Side-chain changes in an antibody Fv against a Chloroflexota CsbD family protein

Target, the CsbD family protein or one domain of it: MADHSLRDRIQGDWKQLSGSVHHEWSKLTRDDVGQIKGNVEILAGKIQERYSVTEAEASKQIEQWISTFQAYKAKQTNSDPSSES

Starting Fv: VH: EVQLLESGGGVVQPGGSLRLSCAASGFTFSKYEMNWVRQAPGRGLEWVSAIGIRGSNAYYADSVKGRFTISRDNSKNTLYLQMNSLRAEDTAVYYCAKDRQGYYSSYEDTGLDYWGQGTLVTVSS VL: DIVMTQSPLSLPVTPGEPASISCRSSQSMVGKSGLNFLDWYLQKPGQSPQLLIYLASNRASGVPDRFSGSGSGTDFTLKISRVEAEDVGVYYCMQDLQYPFTFGQGTRLEIK

Here is the predicted structure of the unmutated complex.
Amino acid sequence: MADHSLRDRIQGDWKQLSGSVHHEWSKLTRDDVGQIKGNVEILAGKIQERYSVTEAEASKQIEQWISTFQAYKAKQTNSDPSSES
Amino acid sequence: EVQLLESGGGVVQPGGSLRLSCAASGFTFSKYEMNWVRQAPGRGLEWVSAIGIRGSNAYYADSVKGRFTISRDNSKNTLYLQMNSLRAEDTAVYYCAKDRQGYYSSYEDTGLDYWGQGTLVTVSS
Amino acid sequence: DIVMTQSPLSLPVTPGEPASISCRSSQSMVGKSGLNFLDWYLQKPGQSPQLLIYLASNRASGVPDRFSGSGSGTDFTLKISRVEAEDVGVYYCMQDLQYPFTFGQGTRLEIK
Repeated sequence: MADHSLRDRIQGDWKQLSGSVHHEWSKLTRDDVGQIKGNVEILAGKIQERYSVTEAEASKQIEQWISTFQAYKAKQTNSDPSSES
Repeated sequence: EVQLLESGGGVVQPGGSLRLSCAASGFTFSKYEMNWVRQAPGRGLEWVSAIGIRGSNAYYADSVKGRFTISRDNSKNTLYLQMNSLRAEDTAVYYCAKDRQGYYSSYEDTGLDYWGQGTLVTVSS
Repeated sequence: DIVMTQSPLSLPVTPGEPASISCRSSQSMVGKSGLNFLDWYLQKPGQSPQLLIYLASNRASGVPDRFSGSGSGTDFTLKISRVEAEDVGVYYCMQDLQYPFTFGQGTRLEIK
């Protein structure tokens, strides 16, 4: 599965990451996303279930998602007015 | 400040077509889901359609499926609704609404937090 | 489609008194996540709708604390602890558990 560094990043940033999950994996329902609660193993399991892919493939997608999100987060300089303050 | 401005409404005969636009500003448009909600005169709210941040996932109420197409142009911060084969029951004010769900939000950030002023579509003979 | 049913449809209230609006869904809004995907909106006369409550009980930004939401599963309630003149309008519940999203028929709150 994902290494412990990936697990720590997802758990630590879940508040900010969780909204993007539905957009990255459109077959995951909002209820699916709500079940994850920052647990990377649950996220990987949902991806495997909904997309019929292997654990290795799910982990690869999660790593890419986190890498992309971290790059976008680093470039975000201002709060969006619609964001919770 | 977040602003949503609908345009493209008007009077059209049954069977006709209209394209609605919604110009967005004051937020990172490309990172949020967008919705159309309509309200027939003197009636309640009816959700019409939603589109994901990339424009590839779109959802429709049964009453408009096959006739309406939602789309977005993230480079122009604009949401669209193409309405074909219009019927009298499509007569309504059409609202553009921003979802709190987005790329930088929590899954707990639900609800349609900003709405435009609406544009009137009248379908009559 | 999930049907949302509000009661009452018309609610005259004396200023300063509490008000309570019910919303019932045709199926449970609680998924396996434990979350209730139910929002409340207010449409004041001549205005666009505005979000009041999300996830059944959380107030949206800028919403006064006299508004509160509660409930779980199929039964939800919006309460206004002390109605003010500015609270006049039509209140809608909406489910966003699954597409298509659906609104209740609305509750018109009026000052009597």

Antibody residues carry H: (heavy) or L: (light) and are numbered sequentially along each chain; target residues have no prefix. Structures and binding changes alike were computed from predicted interfaces, not measured.

The site was mostly helical. At the start, CDR-H3 lay along target K15 to E24 and reached F69 and Y72, while CDR-L1 met D31, G34 and Q35. Target R30 formed salt bridges with H:E33, H:D99 and L:D96.

H:Y104F + H:T110Y was predicted to make the binder far more potent than the starting design. In CDR-H3, H:Y104 had rested on Y72 alone, whereas phenylalanine also reached F69, K73 and Q76, perhaps settling more easily without a hydroxyl. H:Y110 lay against R30, where threonine had made no steady contact. Either could have supplied the gain, and the pair became the current lead.

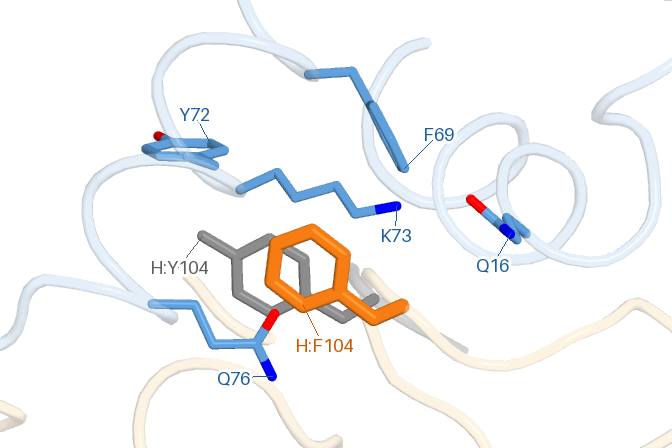
H:Y104F near F69, Y72, K73 and Q76, with the old side chain gray, the new one orange and target residues blue. Here and below, any dashes link polar atoms that lie close in one sampled model; only those that persist from model to model count as bonds in the text.

The H:Y107P + L:D96N mutant was predicted to associate less readily than the current lead. Proline, which has no amide hydrogen, lost the backbone hydrogen bond to S18, along with the tyrosine's contacts with W14 and G34. In CDR-L3, neutral asparagine kept a backbone hydrogen bond to R30 but gave up the salt bridge.

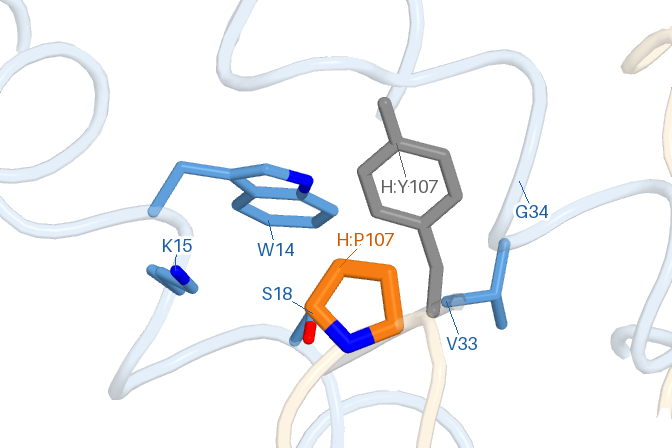
H:Y107P near W14, K15, S18 and G34.

For H:R54A + H:Y107R, the model expected binding to fall sharply. No reliable complex emerged, so the new contacts were unknown. Alanine could not keep the salt bridge from CDR-H2 to E24, and arginine may have put an unwelcome charge near R30 and K37.

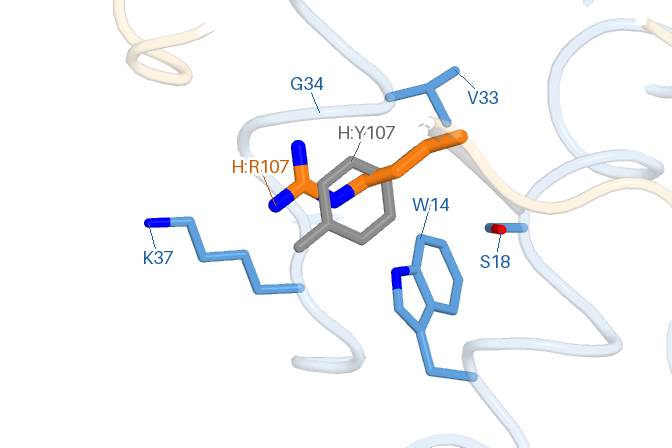
H:Y107R near W14, S18, V33, G34 and K37.

With H:R54S + H:Y103E, predicted binding was much looser, and the binder found no convincing position. H:Y103 had lain against S20, E24, F69 and Y72 and hydrogen-bonded to E24. Glutamate removed that ring and may have repelled E24, just as serine took away its positive partner.

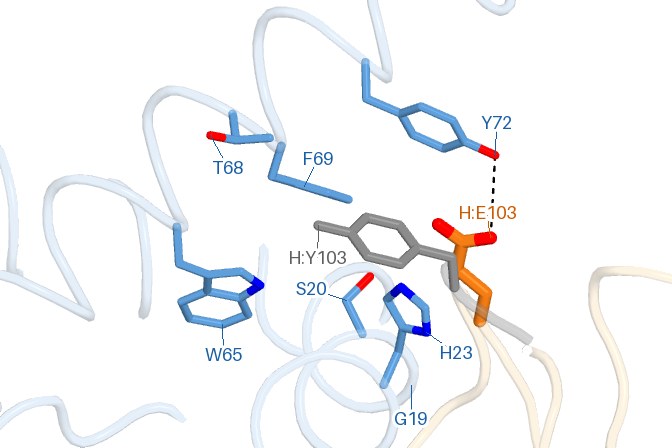
H:Y103E near S20, H23, F69 and Y72.

H:Y103R + H:Y110F was predicted to leave the binder far less potent, with no dependable binding geometry. Arginine could in principle have paired with E24, but was probably a poor substitute for a ring against F69 and Y72. The other change removed only a hydroxyl from the ring beside R30.

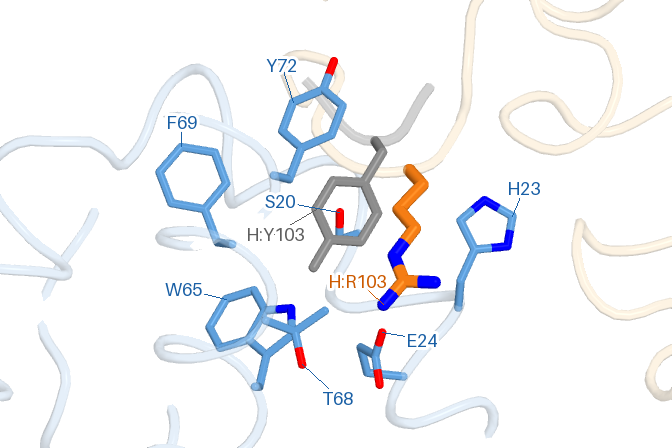
H:Y103R near S20, E24, F69 and Y72.

The H:Y103T + L:F37L mutant was expected to associate much less readily and could not be placed with confidence. Threonine kept a hydroxyl but lacked tyrosine's reach, while leucine replaced the CDR-L1 ring that had covered R30 and D31.

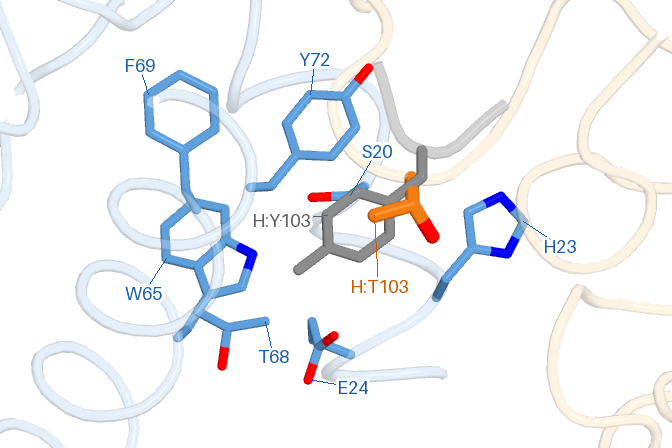
H:Y103T near S20, E24, F69 and Y72.

For H:R54M + H:Y103S, the model expected a steep drop in binding and gave no trustworthy arrangement. Methionine offered arginine's length without its charge, and serine was probably too small to span the tyrosine's site. Both polar links to E24 were thus altered together.

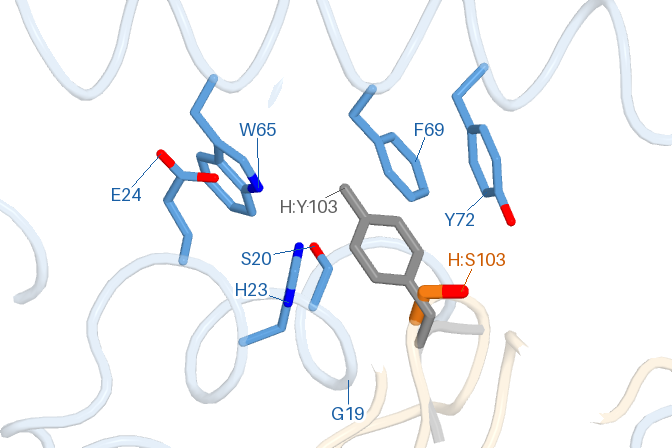
H:Y103S near S20, E24, F69 and Y72.

With H:Y110F + L:G31S, modelled binding was looser. Phenylalanine still lay on R30, and the CDR-L1 serine hydrogen-bonded to D31, which glycine had only grazed. H:S106 lost contact with K15, but the contacts did not clearly explain the decline.

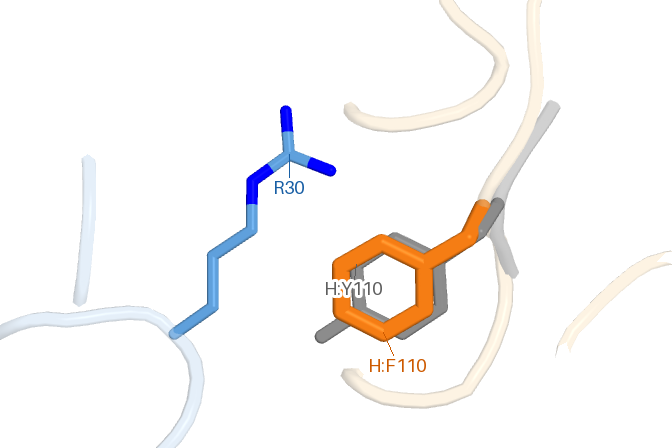
H:Y110F beside R30.

H:R54G + H:F104Y was predicted to make the binder less potent. Glycine lost the E24 salt bridge and merely brushed H23. The restored tyrosine touched only F69, giving up Y72, K73 and Q76, and H:Y103 also left Y72. A complex still formed without H:R54, suggesting that the accompanying changes had contributed to the earlier collapses.

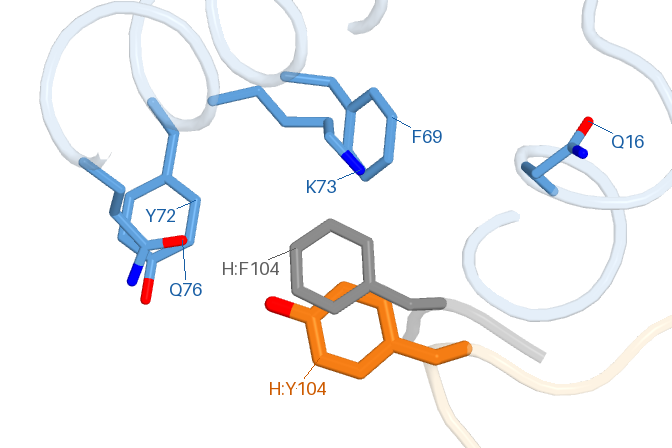
H:F104Y near F69, Y72, K73 and Q76.

The H:D99S + H:Y103N mutant was predicted to associate far less readily, with no credible docked structure. Serine removed a CDR-H3 charge that had paired with R30. Asparagine could donate hydrogen bonds but offered no ring for F69 and Y72.

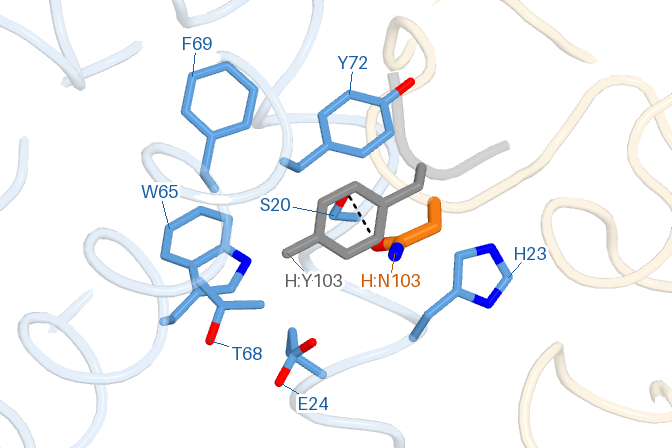
H:Y103N near S20, E24, F69 and Y72.

For H:F104L + H:S106T, the model expected binding to fall. Leucine held F69 and Y72 but missed K73 and Q76, so greasiness alone seemed insufficient there. Threonine touched K15 as serine had, and a new contact between H:K31 and Y72 evidently did not compensate.

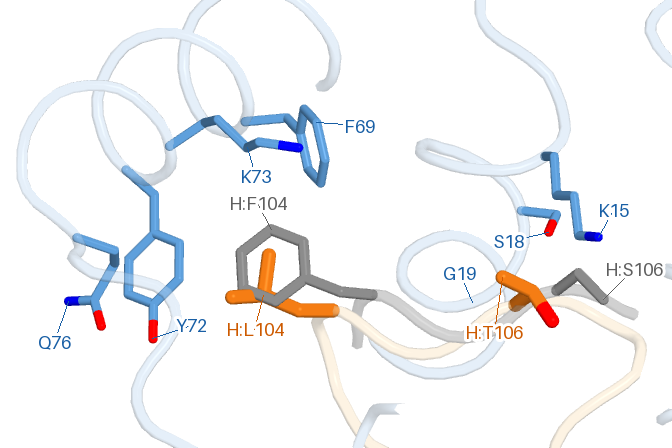
H:F104L and H:S106T near K15, F69, Y72, K73 and Q76.

With H:Y107I + L:L97Y, the binder was predicted to hold the target more loosely. Isoleucine kept the backbone bond to S18 and traded W14 and G34 for R30 and V33. The CDR-L3 tyrosine found no steady partner, where leucine had skimmed D31. Meanwhile L:D96 and L:F37 both lost hold of R30, a plausible cause of the decline.

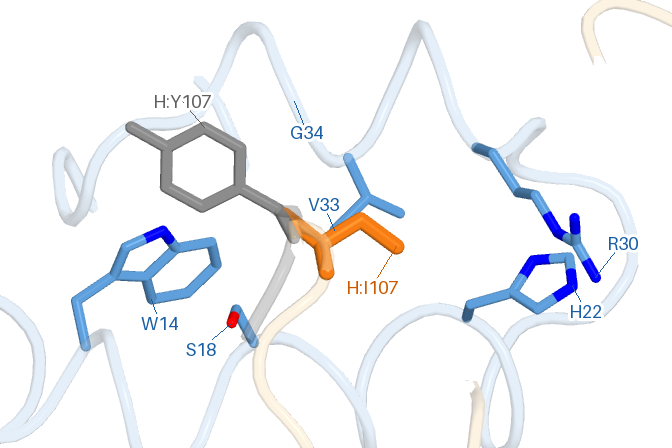
H:Y107I near W14, S18, R30, V33 and G34.

H:G102P + H:S105K was predicted to render the binder far less potent, and its placement was unresolved. H:G102 had sat lightly against G19, S20 and H23, and H:S105 had bonded backbone to backbone with G19. Proline may have distorted this part of CDR-H3, while lysine brought positive charge toward K15.

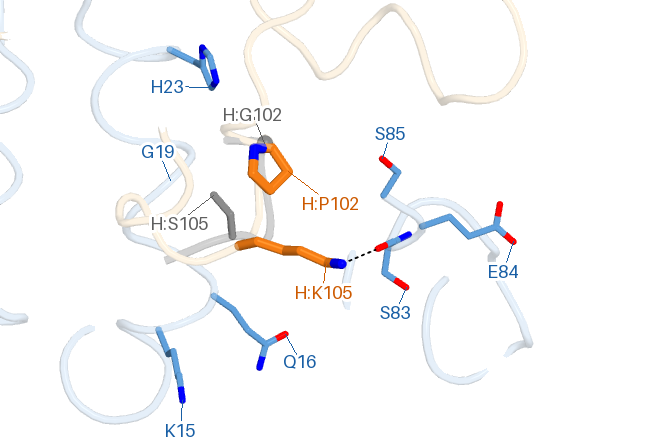
H:G102P and H:S105K near K15, Q16, G19 and H23.

The H:G102L + H:S105P mutant was expected to associate much less readily, again without a reliable complex. Leucine may have crowded the space beside G19 and H23, and proline could not donate a backbone hydrogen bond to G19.

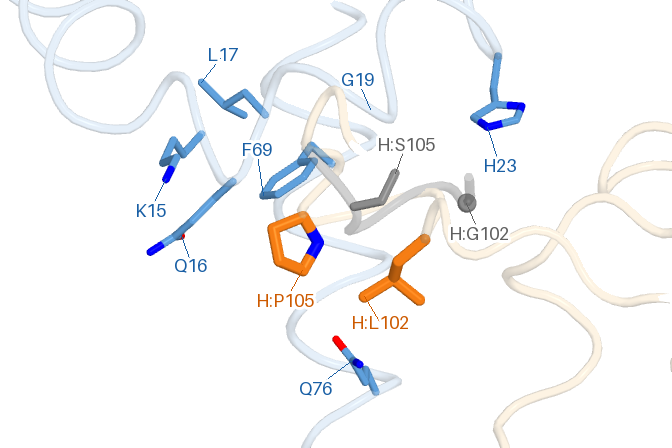
H:G102L and H:S105P laid onto the earlier design's pose, near K15, Q16, G19 and H23.

For H:S105H + H:Y107N, the model expected weaker binding. Histidine preserved the backbone bond to G19. Asparagine kept the backbone bond to S18, added a side-chain one and touched V33, but left W14 and G34, and L:D96 lost its backbone bond to R30. The extra polar contact may not have repaid the lost nonpolar surface.

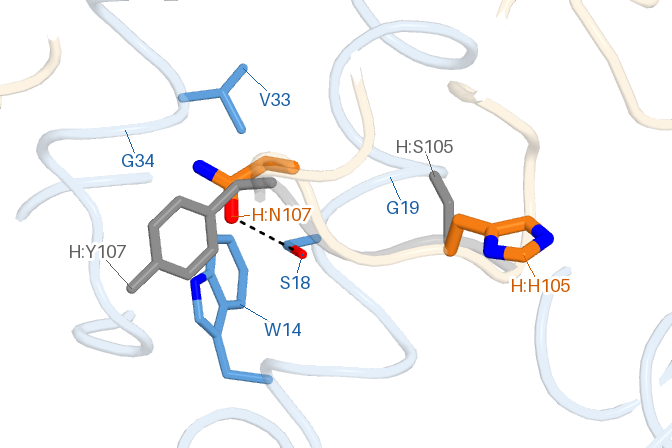
H:S105H and H:Y107N near W14, S18, G19, V33 and G34.

With H:Y107I + H:Y110I, predicted binding was tighter, and this mutant became the current lead. H:I107 kept the backbone bond to S18 and exchanged W14 and G34 for H22, R30 and V33. H:I110 stayed on R30, H:Q101 joined it, and H:Y103 gained H23. L:D96 lost its backbone bond to R30 but, unlike in H:Y107I + L:L97Y, kept the salt bridge. The branched side chains may have fitted more snugly around R30, though neither was tested alone.

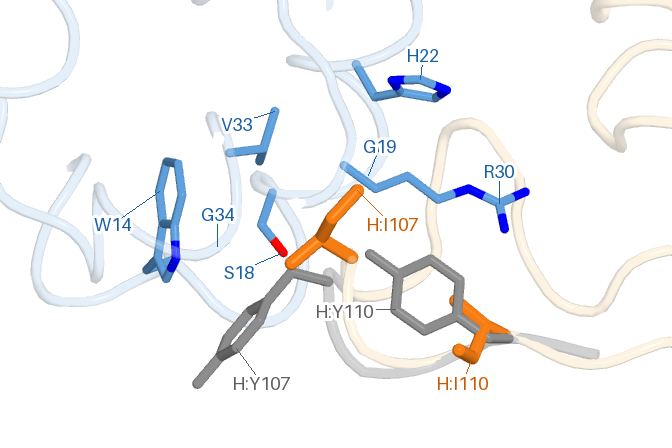
H:Y107I and H:Y110I near S18, H22, R30 and V33.

L:V30L + L:Q98D was predicted to make the binder more potent than the current lead, and both changes were kept. Neither position, in CDR-L1 and CDR-L3 respectively, touched the target steadily before or after, so direct contacts did not explain the gain.

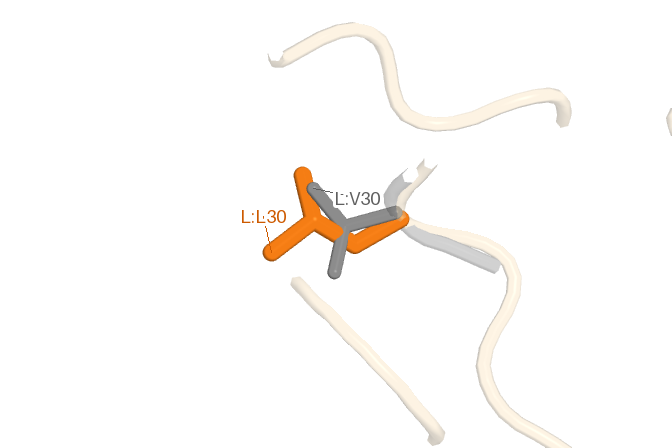
L:V30L, with no target residue close enough to be drawn.

The best design overall carried H:Y104F + H:Y107I + H:T110I + L:V30L + L:Q98D. It was predicted to bind far better than the start, with moderate confidence in its interface.

Final Fv: VH: EVQLLESGGGVVQPGGSLRLSCAASGFTFSKYEMNWVRQAPGRGLEWVSAIGIRGSNAYYADSVKGRFTISRDNSKNTLYLQMNSLRAEDTAVYYCAKDRQGYFSSIEDIGLDYWGQGTLVTVSS VL: DIVMTQSPLSLPVTPGEPASISCRSSQSMLGKSGLNFLDWYLQKPGQSPQLLIYLASNRASGVPDRFSGSGSGTDFTLKISRVEAEDVGVYYCMQDLDYPFTFGQGTRLEIK

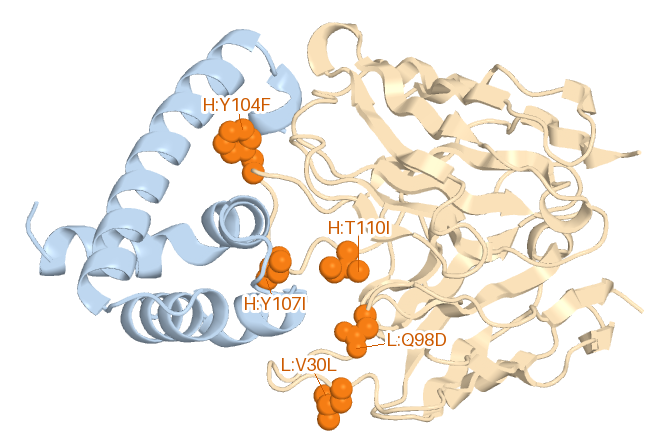
The whole final complex, with the target pale blue, the binder pale orange and side chains that differ from the start as orange spheres.

Since all changes came in pairs, the preferences at single positions remained inferences. The predictions favored surrounding target R30 with the acids H:E33, H:D99 and L:D96 and the nonpolar side chains H:I107, H:I110 and L:F37. They favored tyrosine at H:103, bridging S20, E24, F69 and Y72, and phenylalanine at H:104, extending to K73 and Q76. Glycine at H:102 and backbone hydrogen bonds to S18, G19 and S20 appeared to hold CDR-H3 in place, while L:K32 and L:S33 bonded to D31. Arginine was preferred at H:54, although it ended up bonded to the H23 backbone rather than paired with E24.

The predictions argued against replacing H:Y103, putting proline at H:102, H:105 or H:107, neutralizing the acids around R30, or adding positive charge at H:105 or H:107. An extra hydrogen bond was not enough to improve predicted binding; the favored designs combined close nonpolar packing with intact salt bridges to R30.